# Designing a minibinder against an HTH tetR-type domain-containing protein

Target sequence: MNTMNTAVNETGAAAGAGQERKAPGRPRNAQADEAILDAVLEMLSTGQSVAAISIEAVAAKAGVGKATIYRRWPNKEALIIDAVAAMKGTLPVPAGESVRDDLIMLVKANRSGKARRYGKATVCLLPEFLKDEQLHHMYQAVIEPRRDVMRGVLRRGIENGELRPDLDVELSLLMIQGPGMMQHMLNWNPGIPEEGFAEALIDAFLRGASA

Starting minibinder sequence: MSKIEKYVEKYTKPETDQEKAIFLFGLSIEAISYEPKSEELKELKKEGIELAEKLMKKYIFGN

Here is the predicted structure of the unmutated complex.
Amino acid sequence: MNTMNTAVNETGAAAGAGQERKAPGRPRNAQADEAILDAVLEMLSTGQSVAAISIEAVAAKAGVGKATIYRRWPNKEALIIDAVAAMKGTLPVPAGESVRDDLIMLVKANRSGKARRYGKATVCLLPEFLKDEQLHHMYQAVIEPRRDVMRGVLRRGIENGELRPDLDVELSLLMIQGPGMMQHMLNWNPGIPEEGFAEALIDAFLRGASA
Amino acid sequence: MSKIEKYVEKYTKPETDQEKAIFLFGLSIEAISYEPKSEELKELKKEGIELAEKLMKKYIFGN
Repeated sequence: MNTMNTAVNETGAAAGAGQERKAPGRPRNAQADEAILDAVLEMLSTGQSVAAISIEAVAAKAGVGKATIYRRWPNKEALIIDAVAAMKGTLPVPAGESVRDDLIMLVKANRSGKARRYGKATVCLLPEFLKDEQLHHMYQAVIEPRRDVMRGVLRRGIENGELRPDLDVELSLLMIQGPGMMQHMLNWNPGIPEEGFAEALIDAFLRGASA
Repeated sequence: MSKIEKYVEKYTKPETDQEKAIFLFGLSIEAISYEPKSEELKELKKEGIELAEKLMKKYIFGN
């Protein structure tokens, strides 16, 4: 039985003959939104400042018209923040059984999906937060819910005796999220190998933080 | 010793200079995007920004 030997019949026929695409299952507007957000992330990851990013340049890079972008985002700051939010993905959900395992999962979540490819985008935005208070406030809406997930794991560990009772949750959060988010994008080699990074980081943290 | 260094030593007890550097660097970088809710955290953020600028001069400010 010759079921699937047909050659790919897709063509570059952009002539507008009304050809239906043999599309995967994604809606067309979701694909356009993804292309727009990915274009922004790529521009940020190559070191372009917020000032250097224009809606016109994003539209050209994404292969869409400016009107498509303006329908969804009123300005480039909103677009940039949504691109970073999309890169970070949905909020991770800790299992709630082991502080060690939950912390490791949170560190890995920061380095997976689009964050693996575009993680440098956040680092490239850091100087902008120092000089643009509005952009910094918009970023808080993205990052604080994610920080709250880690605060919950740390507080649970203190409450249930896995972590020392005098642990400062806010400072511990900063100590864990900084290295876990930035190891590959800073390309510094502090002696922790890329493979197993999350485990090594959390085990080092827990040597002092465990009860 | 800085407040950041004191916290790292008190609560993580690093076994090597490398482990200490990882936590100092991480805290300093993360502090840049952090919004503090207490006076102690405001001071720590200020210290973190200064340390991050010193350690990442070529990265943050283009050398």

All structures and changes in binding described here come from prediction, not measurement.

## The second helix and the end of the first

With E30F, computed binding goes down sharply. The binder's Glu30, in its second helix, forms a salt bridge with target Arg147 and lies against Leu174, Gln177 and Gly178. The mutant cannot be placed on the target with confidence. Phenylalanine has no charge to offer the arginine, and its ring may be too bulky for the site.

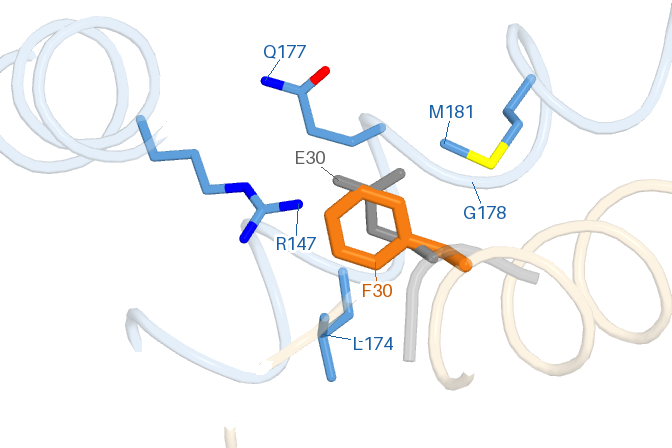
E30F near target Arg147, Leu174 and Gln177, with the old side chain in gray, the new one in orange and the target's residues in blue. Throughout, dashed lines are the polar contacts of just the one model drawn; a bond that most other predictions lack is treated as absent in the text.

Y11V/I29L is predicted to bind more tightly and becomes the baseline. In the binder's first helix, Tyr11 rests on target Arg164 and Leu167 and hydrogen-bonds to the Asp166 backbone. Val11 keeps Leu167 and a backbone hydrogen bond to Ala209, packs against Met175, Phe205 and Ala209, and adds a backbone bond to Gly208. In the second helix, Ile29 only grazes target Leu126, whereas Leu29 settles against Met181 and Met182. Both edits plausibly improve the hydrophobic fit, but their shares cannot be separated.

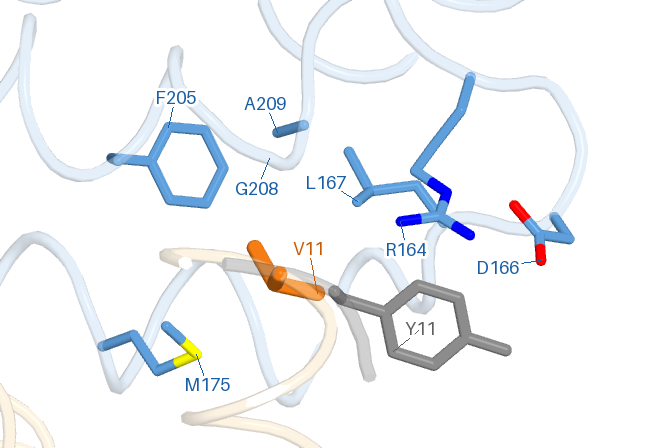
Y11V with target Arg164, Leu167, Met175, Phe205 and Ala209.

F23I/S33Q sends computed binding far below the baseline. Both positions are in the second helix. Phe23 covers a hydrophobic patch of target Met175, Pro179, Leu201, Ala204 and Phe205. Ser33 fits against target Phe129 and Tyr139, hydrogen-bonding to Arg147 and, through backbone bonds, to His136 and Gln140. No reliable complex emerges for the mutant. Isoleucine may underfill the first site, glutamine may crowd the second, or both.

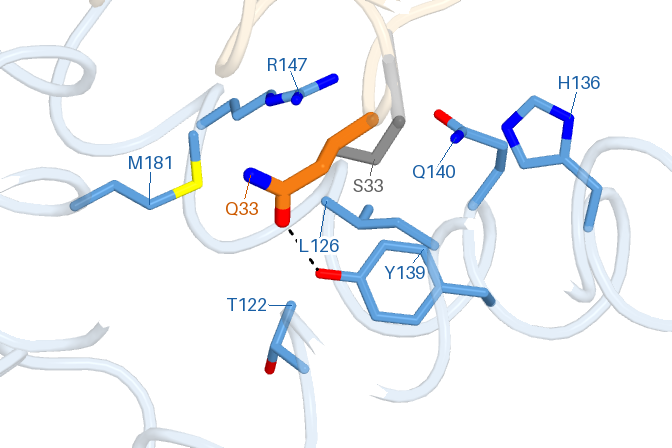
S33Q among target His136, Tyr139, Gln140 and Arg147.

## The loop after the second helix and the start of the third

The E35W mutant is predicted to bind much more weakly. Glu35, in the loop following the binder's second helix, leans on target His136. With tryptophan there, the binding arrangement is uncertain. That modest contact does not explain so large a loss, although a big aromatic ring may be hard to fit on this polar stretch.

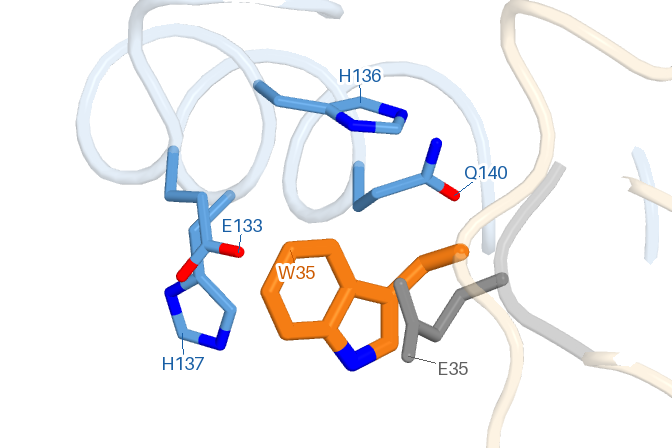
E35W beside target Glu133, His136, His137 and Gln140.

Computed binding goes up with L44I, and the edit is carried forward. Leu44, in the binder's third helix, makes only glancing contact with target Leu171, while Ile44 packs against it. The two side chains have the same size and hydrophobic character, so the gain probably comes from shape, with isoleucine's earlier branch meeting the target's leucine better.

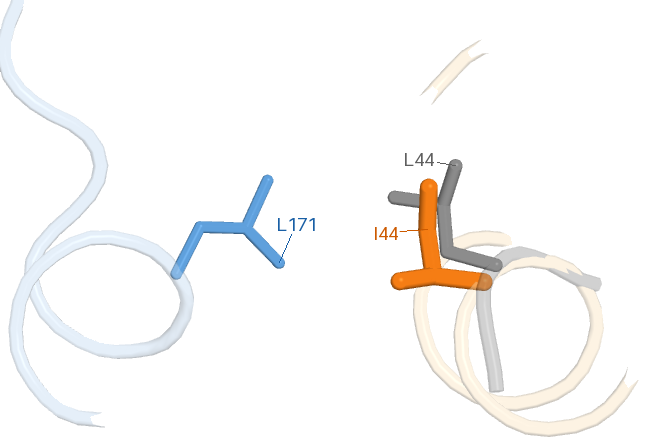
L44I next to target Leu171.

L41Q leaves computed binding about the same, so the baseline keeps Leu41. At this third-helix position, leucine and glutamine both lie against target Glu170 and Leu171, a partly charged surface that seems to accept either. Elsewhere, the binder's Lys37 gains a salt bridge with Glu170, but its Lys10 loses one with target Asp166, its Val11 loses contact with Gly208 and Ala209, and its Glu40 approaches the like-charged Asp168. These shifts may roughly cancel.

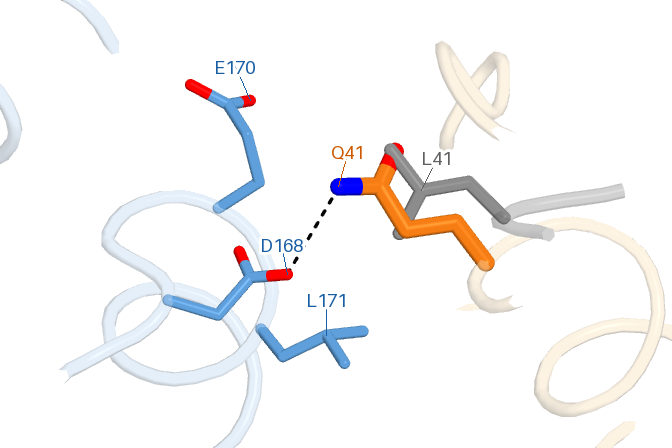
L41Q with target Asp168, Glu170 and Leu171.

## The first half of the second helix

For E19Q/F25L, the predicted result is far weaker binding. The binder's Glu19 forms a salt bridge with target Arg207, which the neutral Gln19 hardly reaches. Phe25 spans target Met182, Met185 and Trp188, and the smaller Leu25 retains only Met182. A new salt bridge from binder Lys37 to target Glu144 does not make up the difference. The lost charge pair and the reduced hydrophobic coverage are both credible causes.

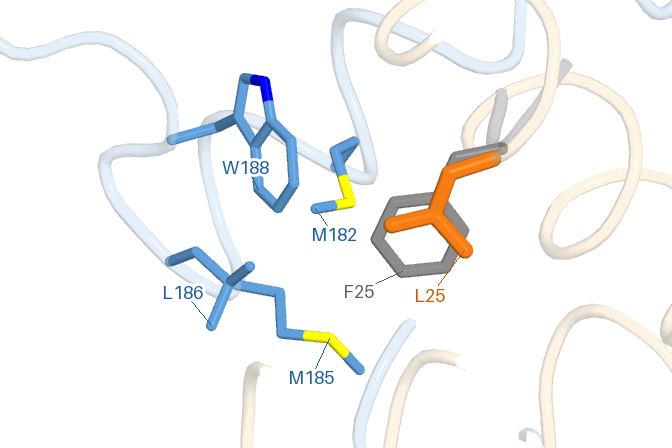
F25L against target Met182, Met185, Leu186 and Trp188.

E19A/L27K also brings a steep fall in computed binding. Alanine cannot maintain Glu19's salt bridge with target Arg207, and lysine puts a charge where the binder's Leu27 sits on target Leu174 and Met175. The mutant has no dependable docked structure. Burying a charge against those greasy side chains is likely to be costly, but neither edit is tested alone.

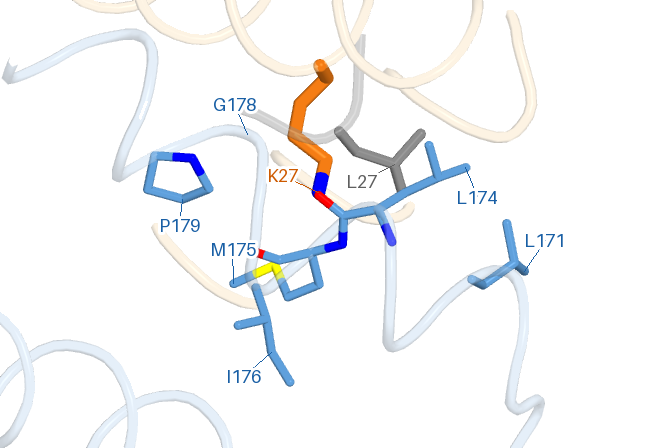
L27K near target Leu171, Leu174, Met175 and Pro179.

## The first helix

Y7Q raises computed binding and becomes the new baseline. The binder's Tyr7 lies against target Asp168, Leu171 and Met175, with hydrogen bonds to Ser172 and the Asp168 backbone. Gln7 keeps only the Leu171 contact. The binder also loses the salt bridge between its Lys10 and target Asp166, along with Val11's packing on Leu167 and Phe205. The contacts do not account for the improvement, though it suggests that the tyrosine's interactions are dispensable.

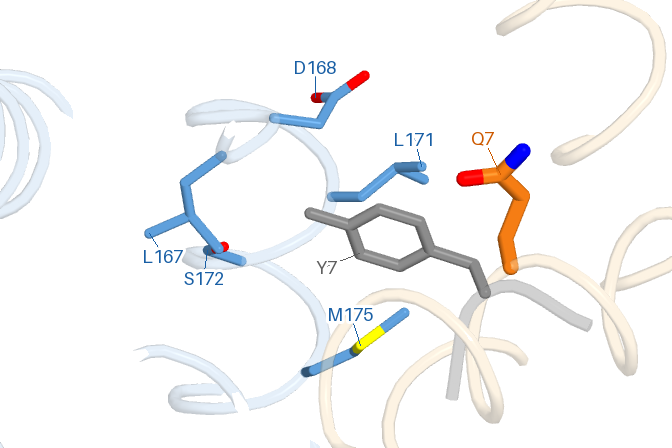
Y7Q with target Asp168, Leu171, Ser172 and Met175.

## Binder positions facing target Arg147 and Arg207

The E15R/E30G mutant is predicted to bind far more weakly than the baseline. Glu15, in the loop between the binder's first two helices, forms a salt bridge with target Arg207. Arg15 carries the same charge as that partner and makes no lasting contact. Gly30 gives up Glu30's salt bridge with Arg147 and its packing on Gln177 and Met181, and merely brushes Leu174. Binder Ile22, Glu35 and Tyr59 lose contacts too, suggesting a wider loosening for which either edit could be responsible.

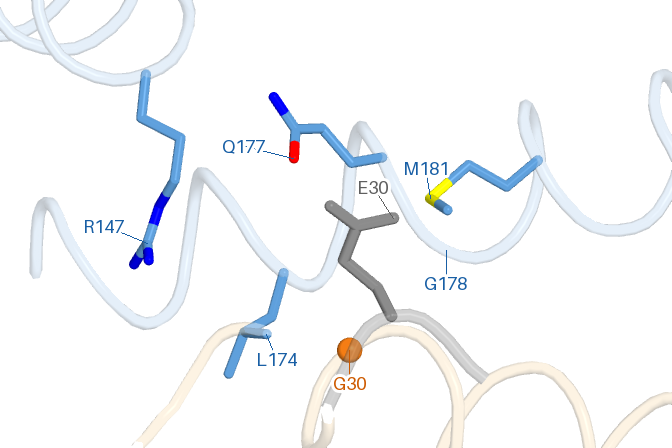
E30G with target Arg147, Leu174, Gln177 and Met181.

Computed binding drops heavily with E30W. Tryptophan replaces the glutamate that pairs with target Arg147 and rests on Leu174, Gln177 and Met181, and the mutant's position on the target is unresolved. Phenylalanine, tryptophan and glycine differ widely in size, but all lack the negative charge. Loss of the salt bridge is therefore the simplest shared explanation, although the glycine comes with a second edit.

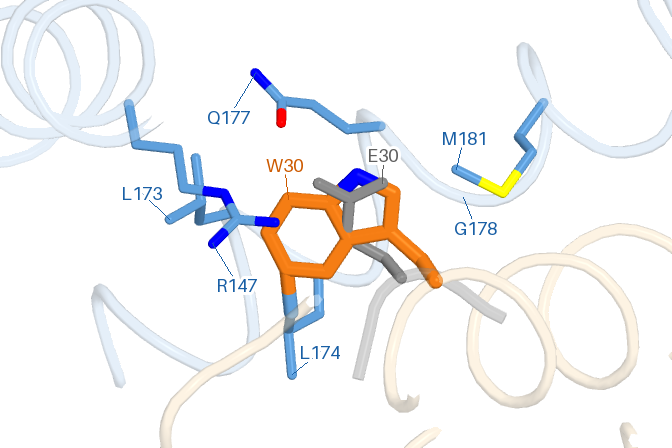
E30W among target Arg147, Leu174, Gln177 and Met181.

E15V is likewise predicted to bind much more weakly. The binder's Glu15 both lies along target Arg207 and pairs with its charge, and the valine mutant yields no trustworthy complex. This single edit shows that position 15 matters in its own right. As with arginine there, the likely cost is the missing acid, which the neighboring Glu19 apparently cannot cover for.

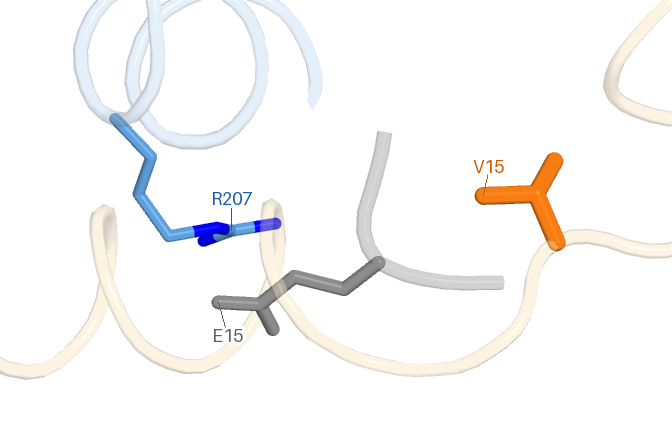
E15V beside target Arg207, with the mutant laid onto the baseline's pose.

## The third helix at target Leu130

I49P/E53K lowers computed binding by a wide margin. The binder's Ile49 and Glu53 both rest on target Leu130, and neither replacement holds a consistent contact. Binder Met56 also comes away from target Leu126, and Glu35 from His136, despite new packing by Val11, Ala21 and Ile22 elsewhere. Proline lacks the backbone hydrogen that a helix needs and may distort this one, but the charge reversal at position 53 could contribute as well.

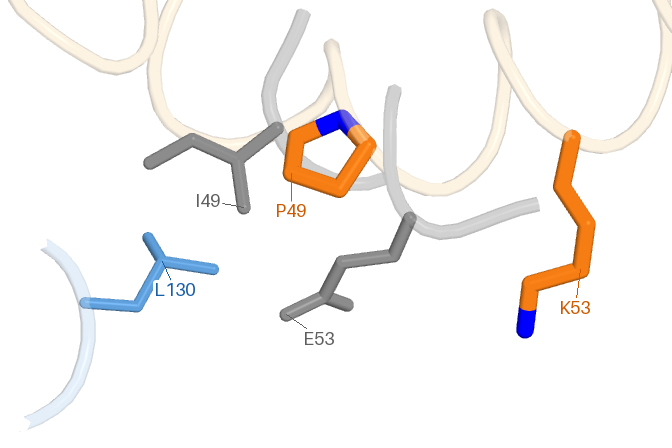
I49P/E53K next to target Leu130.

## Binder positions along the target helix bearing Met175

With G26Q/E35G, the design is predicted to bind far more weakly. Gly26, in the binder's second helix, lightly touches target Leu174, Gly178, Pro179 and Met182. Glu35 in this baseline hydrogen-bonds to target His136 and lies against Gln140. The mutant cannot be docked with any certainty. Glutamine may not fit where the helices pass so closely, while glycine at 35 removes a polar contact and makes the loop more flexible. Either could be enough.

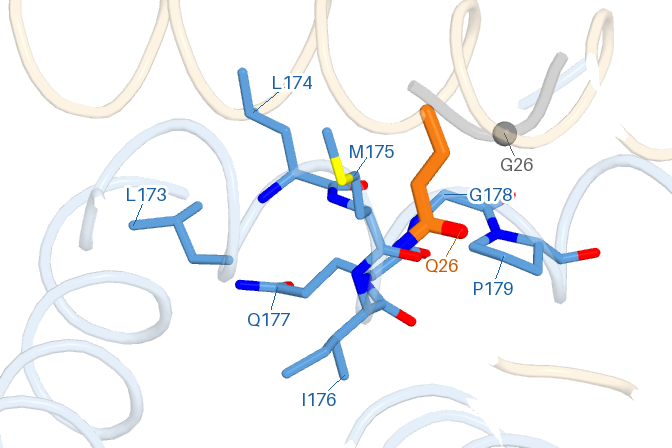
G26Q facing target Leu174, Gly178 and Pro179, with the mutant laid onto the baseline's pose.

V8K produces a large decrease in computed binding. Val8, in the binder's first helix, nestles against target Met175, and the lysine mutant has no well-defined bound structure. A long, charged side chain is probably a poor substitute for a compact hydrophobic one beside this methionine.

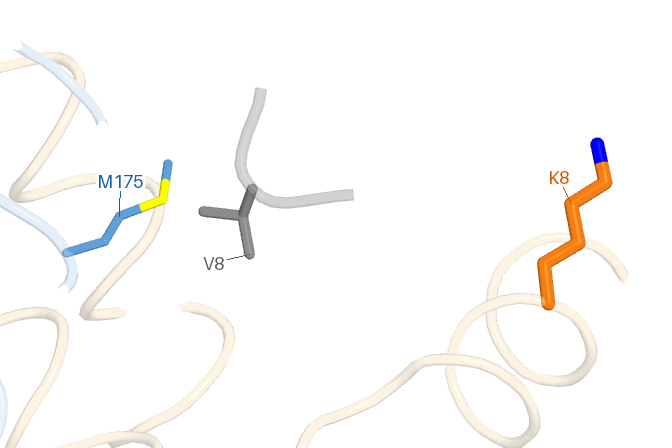
V8K at target Met175, with the mutant laid onto the baseline's pose.

Computed binding goes down steeply with V8F as well. Phenylalanine keeps the hydrophobic character of Val8's contact with target Met175, yet the complex is again uncertain. Charge alone therefore cannot explain both results at position 8. Both replacements are larger than valine, which points to limited room.

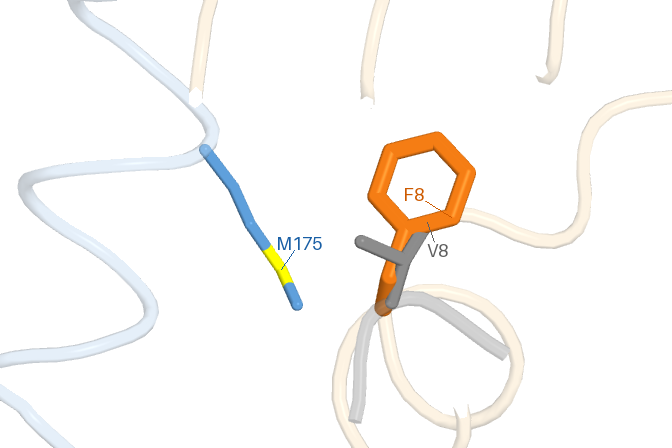
V8F at target Met175.

## What the target wants from a binder

The best design carries Y7Q/Y11V/I29L/L44I. It is predicted to bind much more tightly than the starting minibinder, and its modelled interface is confident.

Best design sequence: MSKIEKQVEKVTKPETDQEKAIFLFGLSLEAISYEPKSEELKEIKKEGIELAEKLMKKYIFGN

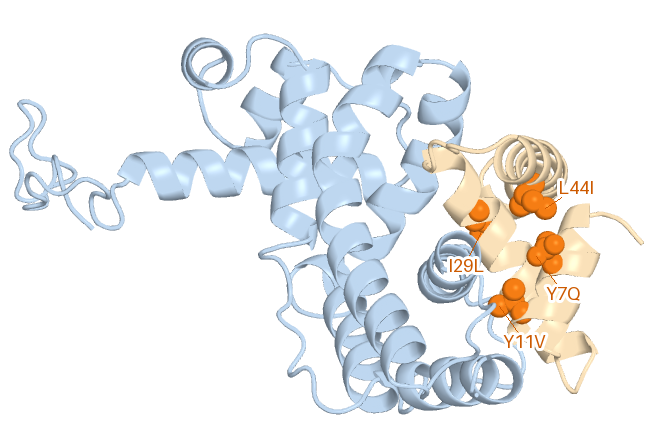
The whole final complex, with the target in pale blue, the binder in pale orange and the side chains that differ from the start as orange spheres.

The predictions favor acidic side chains opposite the target's Arg147 and Arg207. Binder Glu30 and Glu15 fill these roles, and single edits support each. Glu19 also pairs with Arg207, though it is only ever changed alongside another position. Glu35, beside target His136 and Gln140, also appears worth keeping.

Between the arginines, the predictions favor closely fitted hydrophobic side chains. The binder's small Val8 and Val11 meet target Met175, Phe23 covers the patch around Phe205, Leu27 lies on Leu174 and Met175, and Phe25 and Leu29 meet Met182. Gly26 and Ser33 probably need to stay small, and Ile49 holds the third helix against target Leu130. Apart from Val8, these preferences rest on paired edits and the modelled contacts.

Near target Leu171 there is more freedom. The predictions prefer glutamine to tyrosine at binder position 7, accept leucine or glutamine at 41, and prefer isoleucine to leucine at 44, although Ile44's packing is no longer evident in the final complex. They argue against removing the acids at 15 and 30, enlarging position 8 or placing a bulky ring at 35, and more tentatively against a charge at 27 or a proline in the third helix.